Biochemist: What is the target, and where does the binder sit?

Structural biologist: It is subunit M of a type II restriction endonuclease from Clostridiaceae, possibly just one domain of it. The site combines loops, a little strand and a helical stretch near the C terminus. All structures and binding outcomes here are computed, not measured.

Biochemist: The binder is a nanobody, numbered sequentially along its chain rather than by an antibody scheme. Every replacement is in the binder.

Target: MKYKNLSGKLIDTDKDEVECPWCHKVISKKDIDNDEVYHDGVCNSENDEDWCELMHEDCAEEASEWRKNKYGY

Starting nanobody: QVQLQESGGGLVQPGGSLRLSCAASGFNISDDLMSWVRQAPGEGREWVSSIMPYSKRIYYADSVKGRFTIARDNVKNTLYLLMDSLKSDDTAVYYCARTVYDGGYVLSSWGQGTQVTVSS

Folding the sequences together gives this model.
Amino acid sequence: MKYKNLSGKLIDTDKDEVECPWCHKVISKKDIDNDEVYHDGVCNSENDEDWCELMHEDCAEEASEWRKNKYGY
Amino acid sequence: QVQLQESGGGLVQPGGSLRLSCAASGFNISDDLMSWVRQAPGEGREWVSSIMPYSKRIYYADSVKGRFTIARDNVKNTLYLLMDSLKSDDTAVYYCARTVYDGGYVLSSWGQGTQVTVSS
Repeated sequence: MKYKNLSGKLIDTDKDEVECPWCHKVISKKDIDNDEVYHDGVCNSENDEDWCELMHEDCAEEASEWRKNKYGY
Repeated sequence: QVQLQESGGGLVQPGGSLRLSCAASGFNISDDLMSWVRQAPGEGREWVSSIMPYSKRIYYADSVKGRFTIARDNVKNTLYLLMDSLKSDDTAVYYCARTVYDGGYVLSSWGQGTQVTVSS
């Protein structure tokens, strides 16, 4: 899949290594291809103004709990 | 105001050891995901290690696993990176950072960095 990440870099998951923004470890190609990832933002947009980040599913759960405790959402 | 100040860098021989410190103010380091990131001359920033908030989970880049140890002292509000078996490839300016949520998860609140040079 192709998308623009939060920092504005164009990502192609077929040629680019994707790092989880929470743990900073690479997300496996298998998990991306099987859609076993969390989608932060808008990942299926043709709009160049949208951003997308992929996260490990367990990282997204931990990040969500942390975010709720810290910011209340 | 959030501030991070790195220290403890220096010149060491290959196989040597250093302990980096990151003194934090304006927030409690136990509440945030804290990271070490490094930048060699002419390179982009490379993530090194992270320690999770309130958790014992710790992550290392493959290039440093088994040689570096991240730790924090909540009383001193200070993050550490214990570096052993140093190699010339570890030469870089080392920064600490915290993760914030600001329309996504991003590393923020960088210090000025501390230079580590590994050379014979």

Is G103H+Y105I predicted to improve or worsen binding?

Structural biologist: Worsen it greatly. In the starting CDR3 loop, G103 grazes target L6 and W51, while Y105 rests against target W22, M55, A63 and W66 and hydrogen-bonds to R67. The mutant cannot be placed reliably, so its contacts are unknown. Isoleucine lacks tyrosine's ring and hydroxyl, a plausible cost, though either replacement could be responsible.

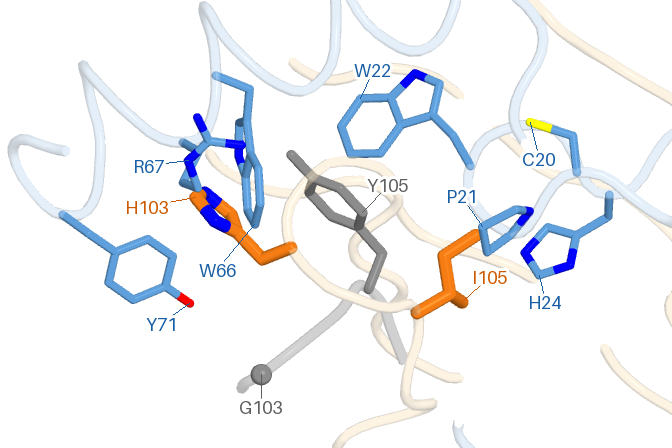
G103H+Y105I laid onto the starting pose near target W22, W66 and R67, with old side chains gray, new ones orange and target residues blue. Throughout, dashed lines are the polar contacts of just the one model drawn; the text counts only contacts that most of the models share.

Biochemist: Does R57Y+Y101S strengthen or weaken the modelled complex?

Structural biologist: Weakens it severely. Binder R57 forms a salt bridge with target E62. Binder Y101 lies against target R67, Y71 and Y73, with a backbone hydrogen bond to Y71. No dependable pose emerges for the mutant, perhaps because it gives up both a positive charge and that aromatic packing.

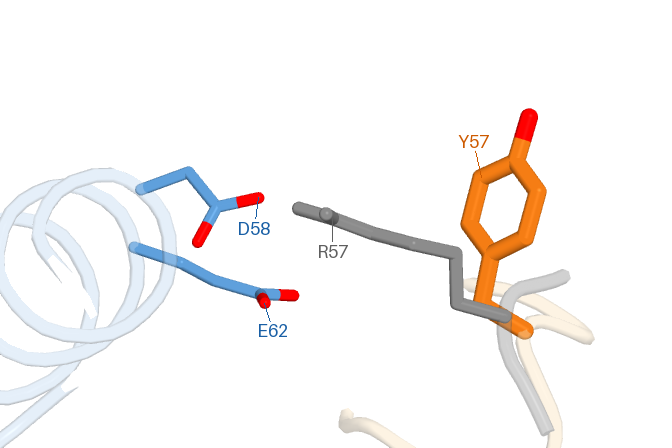
R57Y overlaid on the starting pose, with target D58 and E62.

Biochemist: L33F+S35R+Y101F and the start have about equal predicted binding. True or false?

Structural biologist: False; the mutant is predicted to bind far worse. Binder L33 touches target W22, and binder S35 just reaches target H24. Larger side chains may crowd that loop, while Y101F keeps its ring but loses the hydroxyl. Without a reliable new pose, I cannot separate these effects.

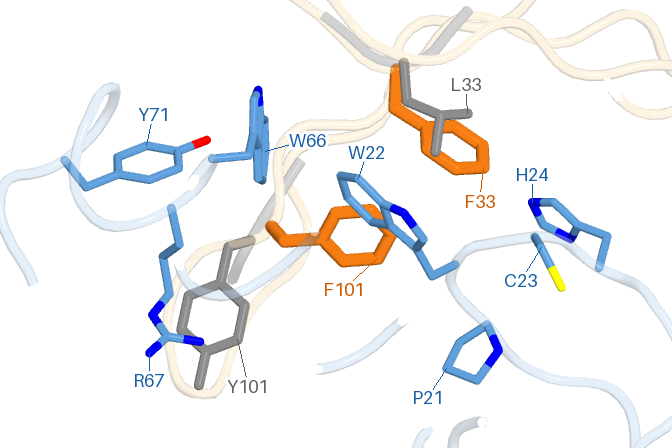
L33F and Y101F superimposed on the starting pose, near target W22, H24 and Y71.

Biochemist: Should we expect N28T+I58T to improve or worsen binding?

Structural biologist: Improve it, in the prediction, so this becomes the current lead. Neither position 28 in CDR1 nor 58 in CDR2 holds a steady target contact before or after, and binder M52 even loses its packing against target E62. The contacts do not explain the gain.

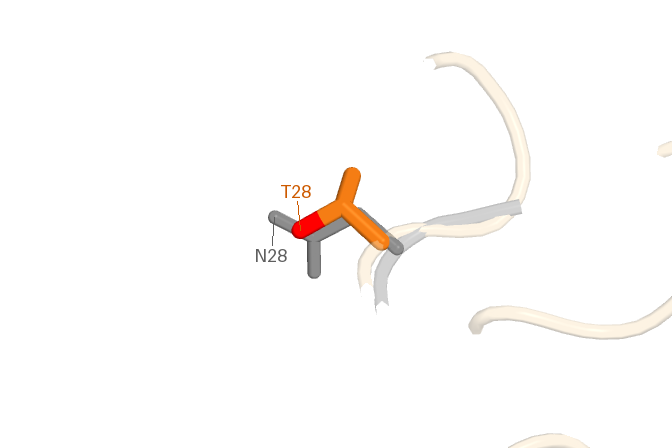
N28T, with no target residue near enough to be drawn.

Biochemist: On that background, does L33A+G103Y strengthen or weaken the computed complex?

Structural biologist: Weakens it sharply, leaving no convincing pose. Alanine offers target W22 much less hydrophobic surface than leucine. Tyrosine adds bulk where glycine only brushes target L6 and W51, and restricts the backbone. Either change might do the damage.

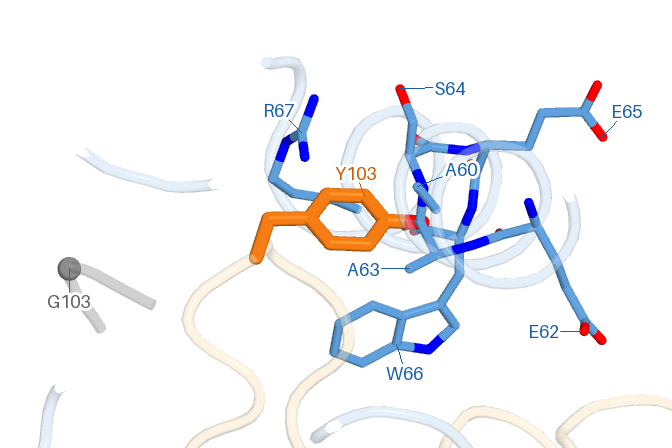
G103Y laid onto the lead's pose, with target A63, W66 and R67.

Biochemist: Does Y59D+Y105H improve or worsen predicted binding?

Structural biologist: Worsens it by a wide margin. In the current lead, Y59 in CDR2 leans on target C23, and Y105 covers the target patch around W22 and W66. The new contacts are uncertain, but a charged aspartate and a smaller, more polar histidine probably suit these nonpolar partners less well.

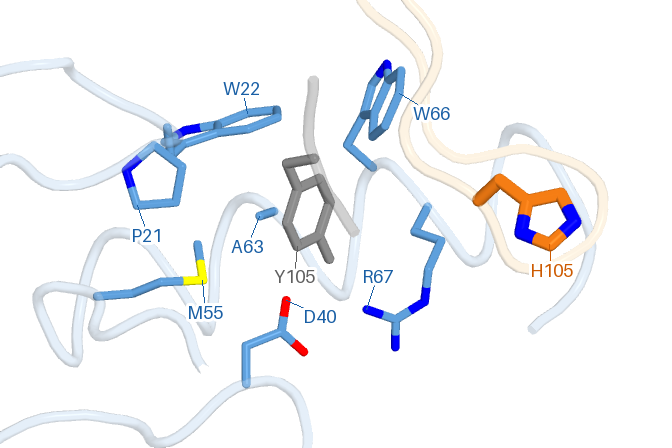
Y105H overlaid on the lead's pose, among target W22, M55, A63, W66 and R67.

Biochemist: I propose that V100L+G103Y leaves computed binding about level with the current lead. True or false?

Structural biologist: False; computed binding is much poorer. Binder V100 only skims target W66 and Y71, as binder G103 does target L6 and W51. Enlarging both yields no trustworthy pose, suggesting that a light contact need not mean spare room.

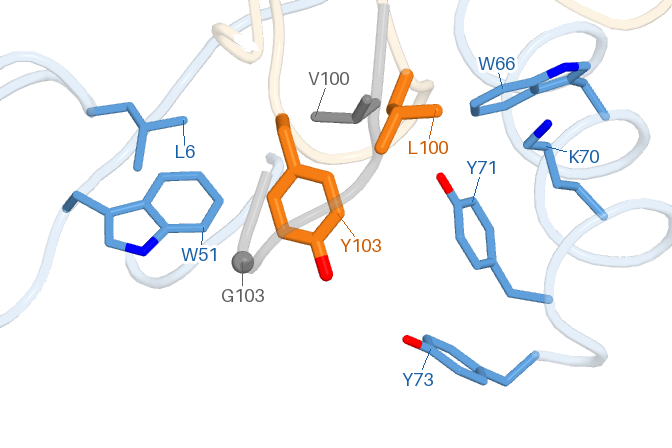
V100L+G103Y superimposed on the lead's pose, near target L6, W51, W66 and Y71.

Biochemist: Can you tell me whether L33M+M52R+R57S improves or worsens modelled binding?

Structural biologist: Improves it, and all three replacements carry forward. Binder M33 packs against target W22, as leucine did. In CDR2, position 52 trades methionine's contact with target W22 for arginine's packing and salt bridge with target E62. Binder position 57 gives up its own bridge to E62 and has no steady contact as serine. The charge may be better placed at 52, or flexible methionine may fit the tryptophan better; no single replacement can take the credit.

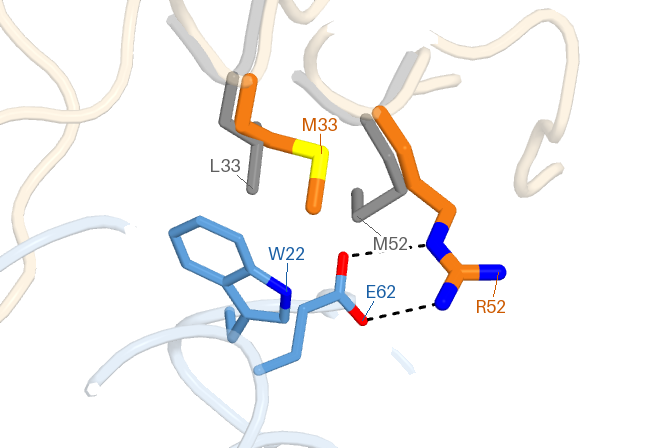
L33M and M52R with target W22 and E62.

Biochemist: Does M33L+R52M strengthen or weaken the predicted complex?

Structural biologist: Weakens it greatly, with no reliable placement. It changes the side chain against target W22 and removes the arginine paired with target E62. Because binder position 57 is now serine, neither 52 nor 57 offers that glutamate a positive charge, a likely contributor.

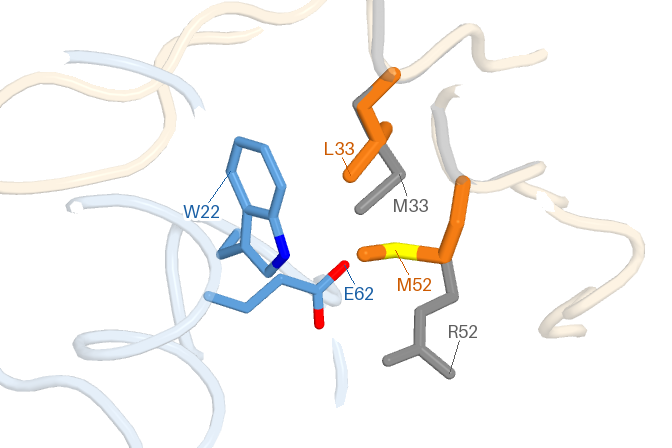
M33L+R52M laid onto the lead's pose, beside target W22 and E62.

Biochemist: True or false: M33L+Y101H is expected to bind about as well as the current lead?

Structural biologist: False; it is expected to bind far worse. The current lead has M33 against target W22 and Y101 against target R67, Y71 and Y73. The mutant alters both contacts and has no clear pose, so this pair alone cannot say which replacement matters.

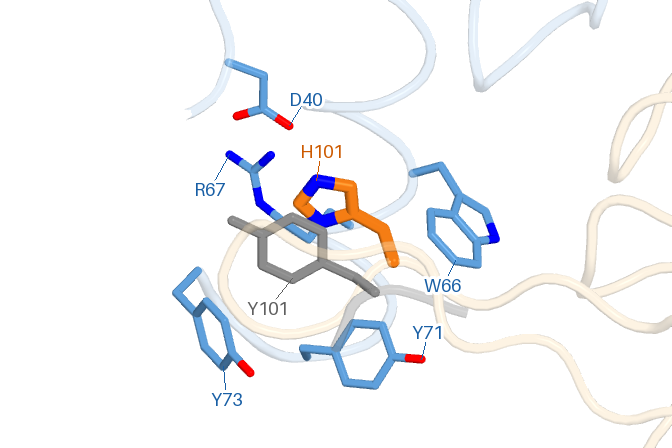
Y101H overlaid on the lead's pose, with target R67, Y71 and Y73.

Biochemist: Does M33L+S57R+Y101H improve or worsen computed binding?

Structural biologist: Worsens it drastically. The same packing positions change, and binder S57, which has no stable target contact, becomes arginine again. The pose remains unresolved. Binder R52 is already available to target E62, so the extra charge may have little to add.

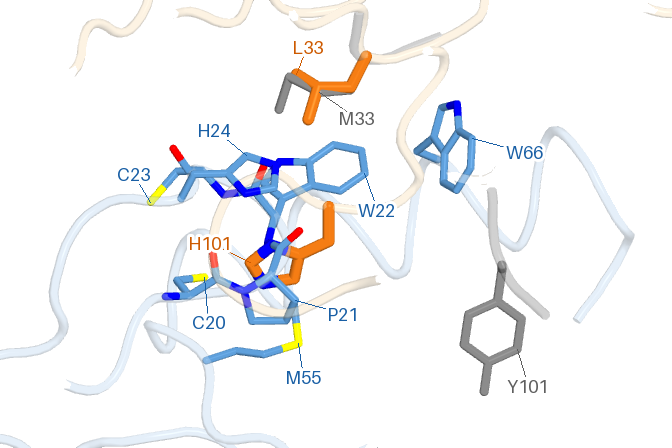
M33L and Y101H superimposed on the lead's pose, with target W22, M55 and W66.

Biochemist: Would M33L+R52M+Y101H strengthen or weaken the modelled complex?

Structural biologist: Weaken it severely. Besides changing the side chains facing target W22 and Y71, it removes the charge that pairs with target E62. No dependable contacts can be assigned. M33L recurs in these recent losses, which makes it suspect, although it never appears alone.

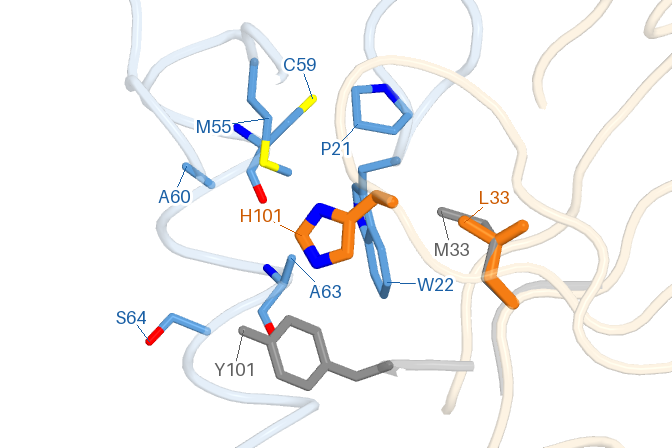
M33L and Y101H laid onto the lead's pose, with target W22, M55 and A63.

Biochemist: My claim is that K56G+Y101H matches the current lead in predicted binding. True or false?

Structural biologist: False; it is predicted to bind better and becomes the current lead. Position 56 in CDR2 makes no steady target contact as lysine or glycine. Binder H101 keeps the packing against target R67, Y71 and Y73 and the backbone hydrogen bond to Y71, and gains a hydrogen bond to Y73. Histidine offers a flat ring with hydrogen-bonding nitrogens, which may suit this spot, though glycine could also help the CDR2 turn. The earlier histidine mutants all lack both M33 and G56, so the background appears to matter.

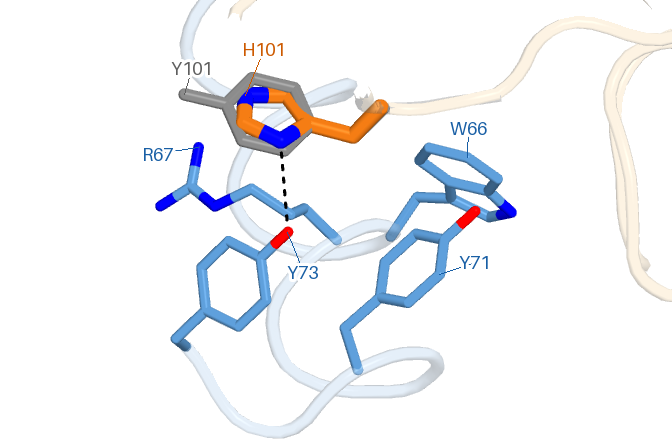
Y101H with target W66, R67, Y71 and Y73.

Biochemist: From there, is S35F+Y59F predicted to improve or worsen binding?

Structural biologist: Worsen it greatly, and the pose becomes uncertain. In the current lead, Y59 touches target C23 and also hydrogen-bonds to the backbone of target W22. Phenylalanine has no hydroxyl for that bond. A ring in place of small binder S35 might also crowd target H24.

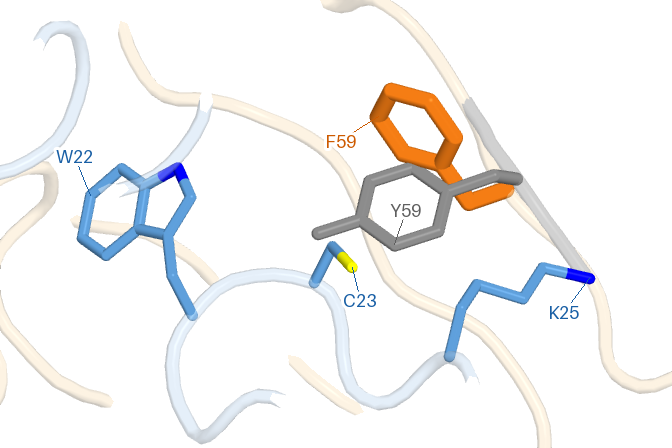
Y59F overlaid on the lead's pose, near target W22, C23 and K25.

Biochemist: Does M33Y+Y59V strengthen or weaken the computed complex?

Structural biologist: Weakens it by a large margin. A rigid ring replaces the flexible methionine against target W22. Valine lacks the reach and hydroxyl with which binder Y59 meets target C23 and the W22 backbone. Both are plausible costs, but there is no secure pose to check them against.

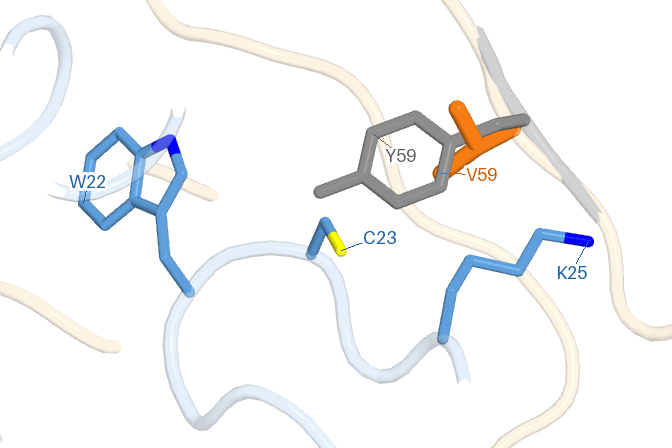
Y59V superimposed on the lead's pose, near target W22, C23 and K25.

Biochemist: T99N+Y105F and the current lead are about equal in modelled binding. True or false?

Structural biologist: False; modelled binding is far worse, with no settled placement. Binder T99 sits against target W22, and asparagine is a more polar substitute. Y105F retains a ring but loses the hydroxyl that presumably makes the hydrogen bond to target R67. Either or both could matter.

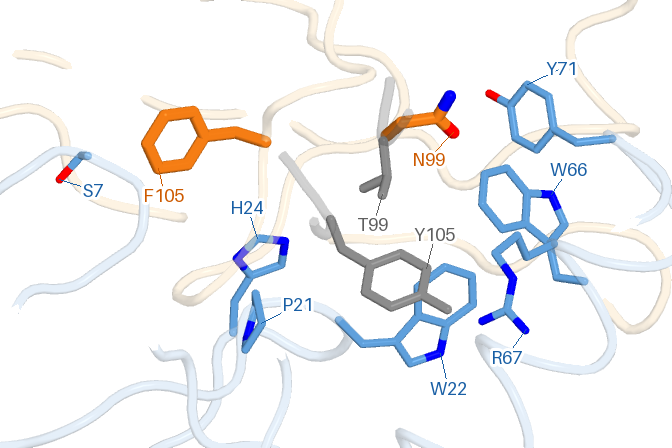
T99N+Y105F laid onto the lead's pose, with target W22, W66 and R67.

Biochemist: Which design ranks best overall?

Structural biologist: The one carrying N28T+L33M+M52R+K56G+R57S+I58T+Y101H. It is predicted to bind far better than the start, with a confidently modelled interface.

Its sequence: QVQLQESGGGLVQPGGSLRLSCAASGFTISDDMMSWVRQAPGEGREWVSSIRPYSGSTYYADSVKGRFTIARDNVKNTLYLLMDSLKSDDTAVYYCARTVHDGGYVLSSWGQGTQVTVSS

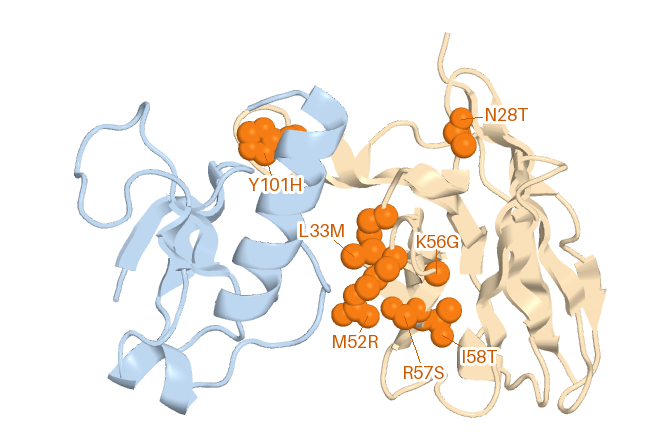
The whole final complex, with the target pale blue, the binder pale orange and side chains that differ from the start as orange spheres.

Biochemist: What does this target want from a binder?

Structural biologist: The predictions favor surrounding target W22 with the nonpolar surfaces of binder M33, P53, T99 and Y105. They favor tyrosines at binder positions 59 and 105, which both pack and hydrogen-bond, and an arginine for target E62, supplied from position 52 in the best design. Target R67, Y71 and Y73 take a ring at binder position 101, with histidine favored in the company of M33 and G56.

Other modelled contacts go untested by replacement. Binder D31 and Y54 hydrogen-bond to target W66 and N69, respectively, and binder D32 pairs with target K70. Binder V106 and L107 rest on target L6 and H24. The framework contributes too: its W47, Y60 and D62 meet target K25 through packing, a backbone hydrogen bond and a salt bridge.

Because every mutant combines replacements, the cautions are inferences. The predictions disfavor adding bulk at binder positions 35, 100 and 103, putting alanine or an aromatic ring at 33, and returning 33 to leucine in the later leads. They also disfavor replacing binder Y59, T99 or Y105, or leaving target E62 without a positive partner.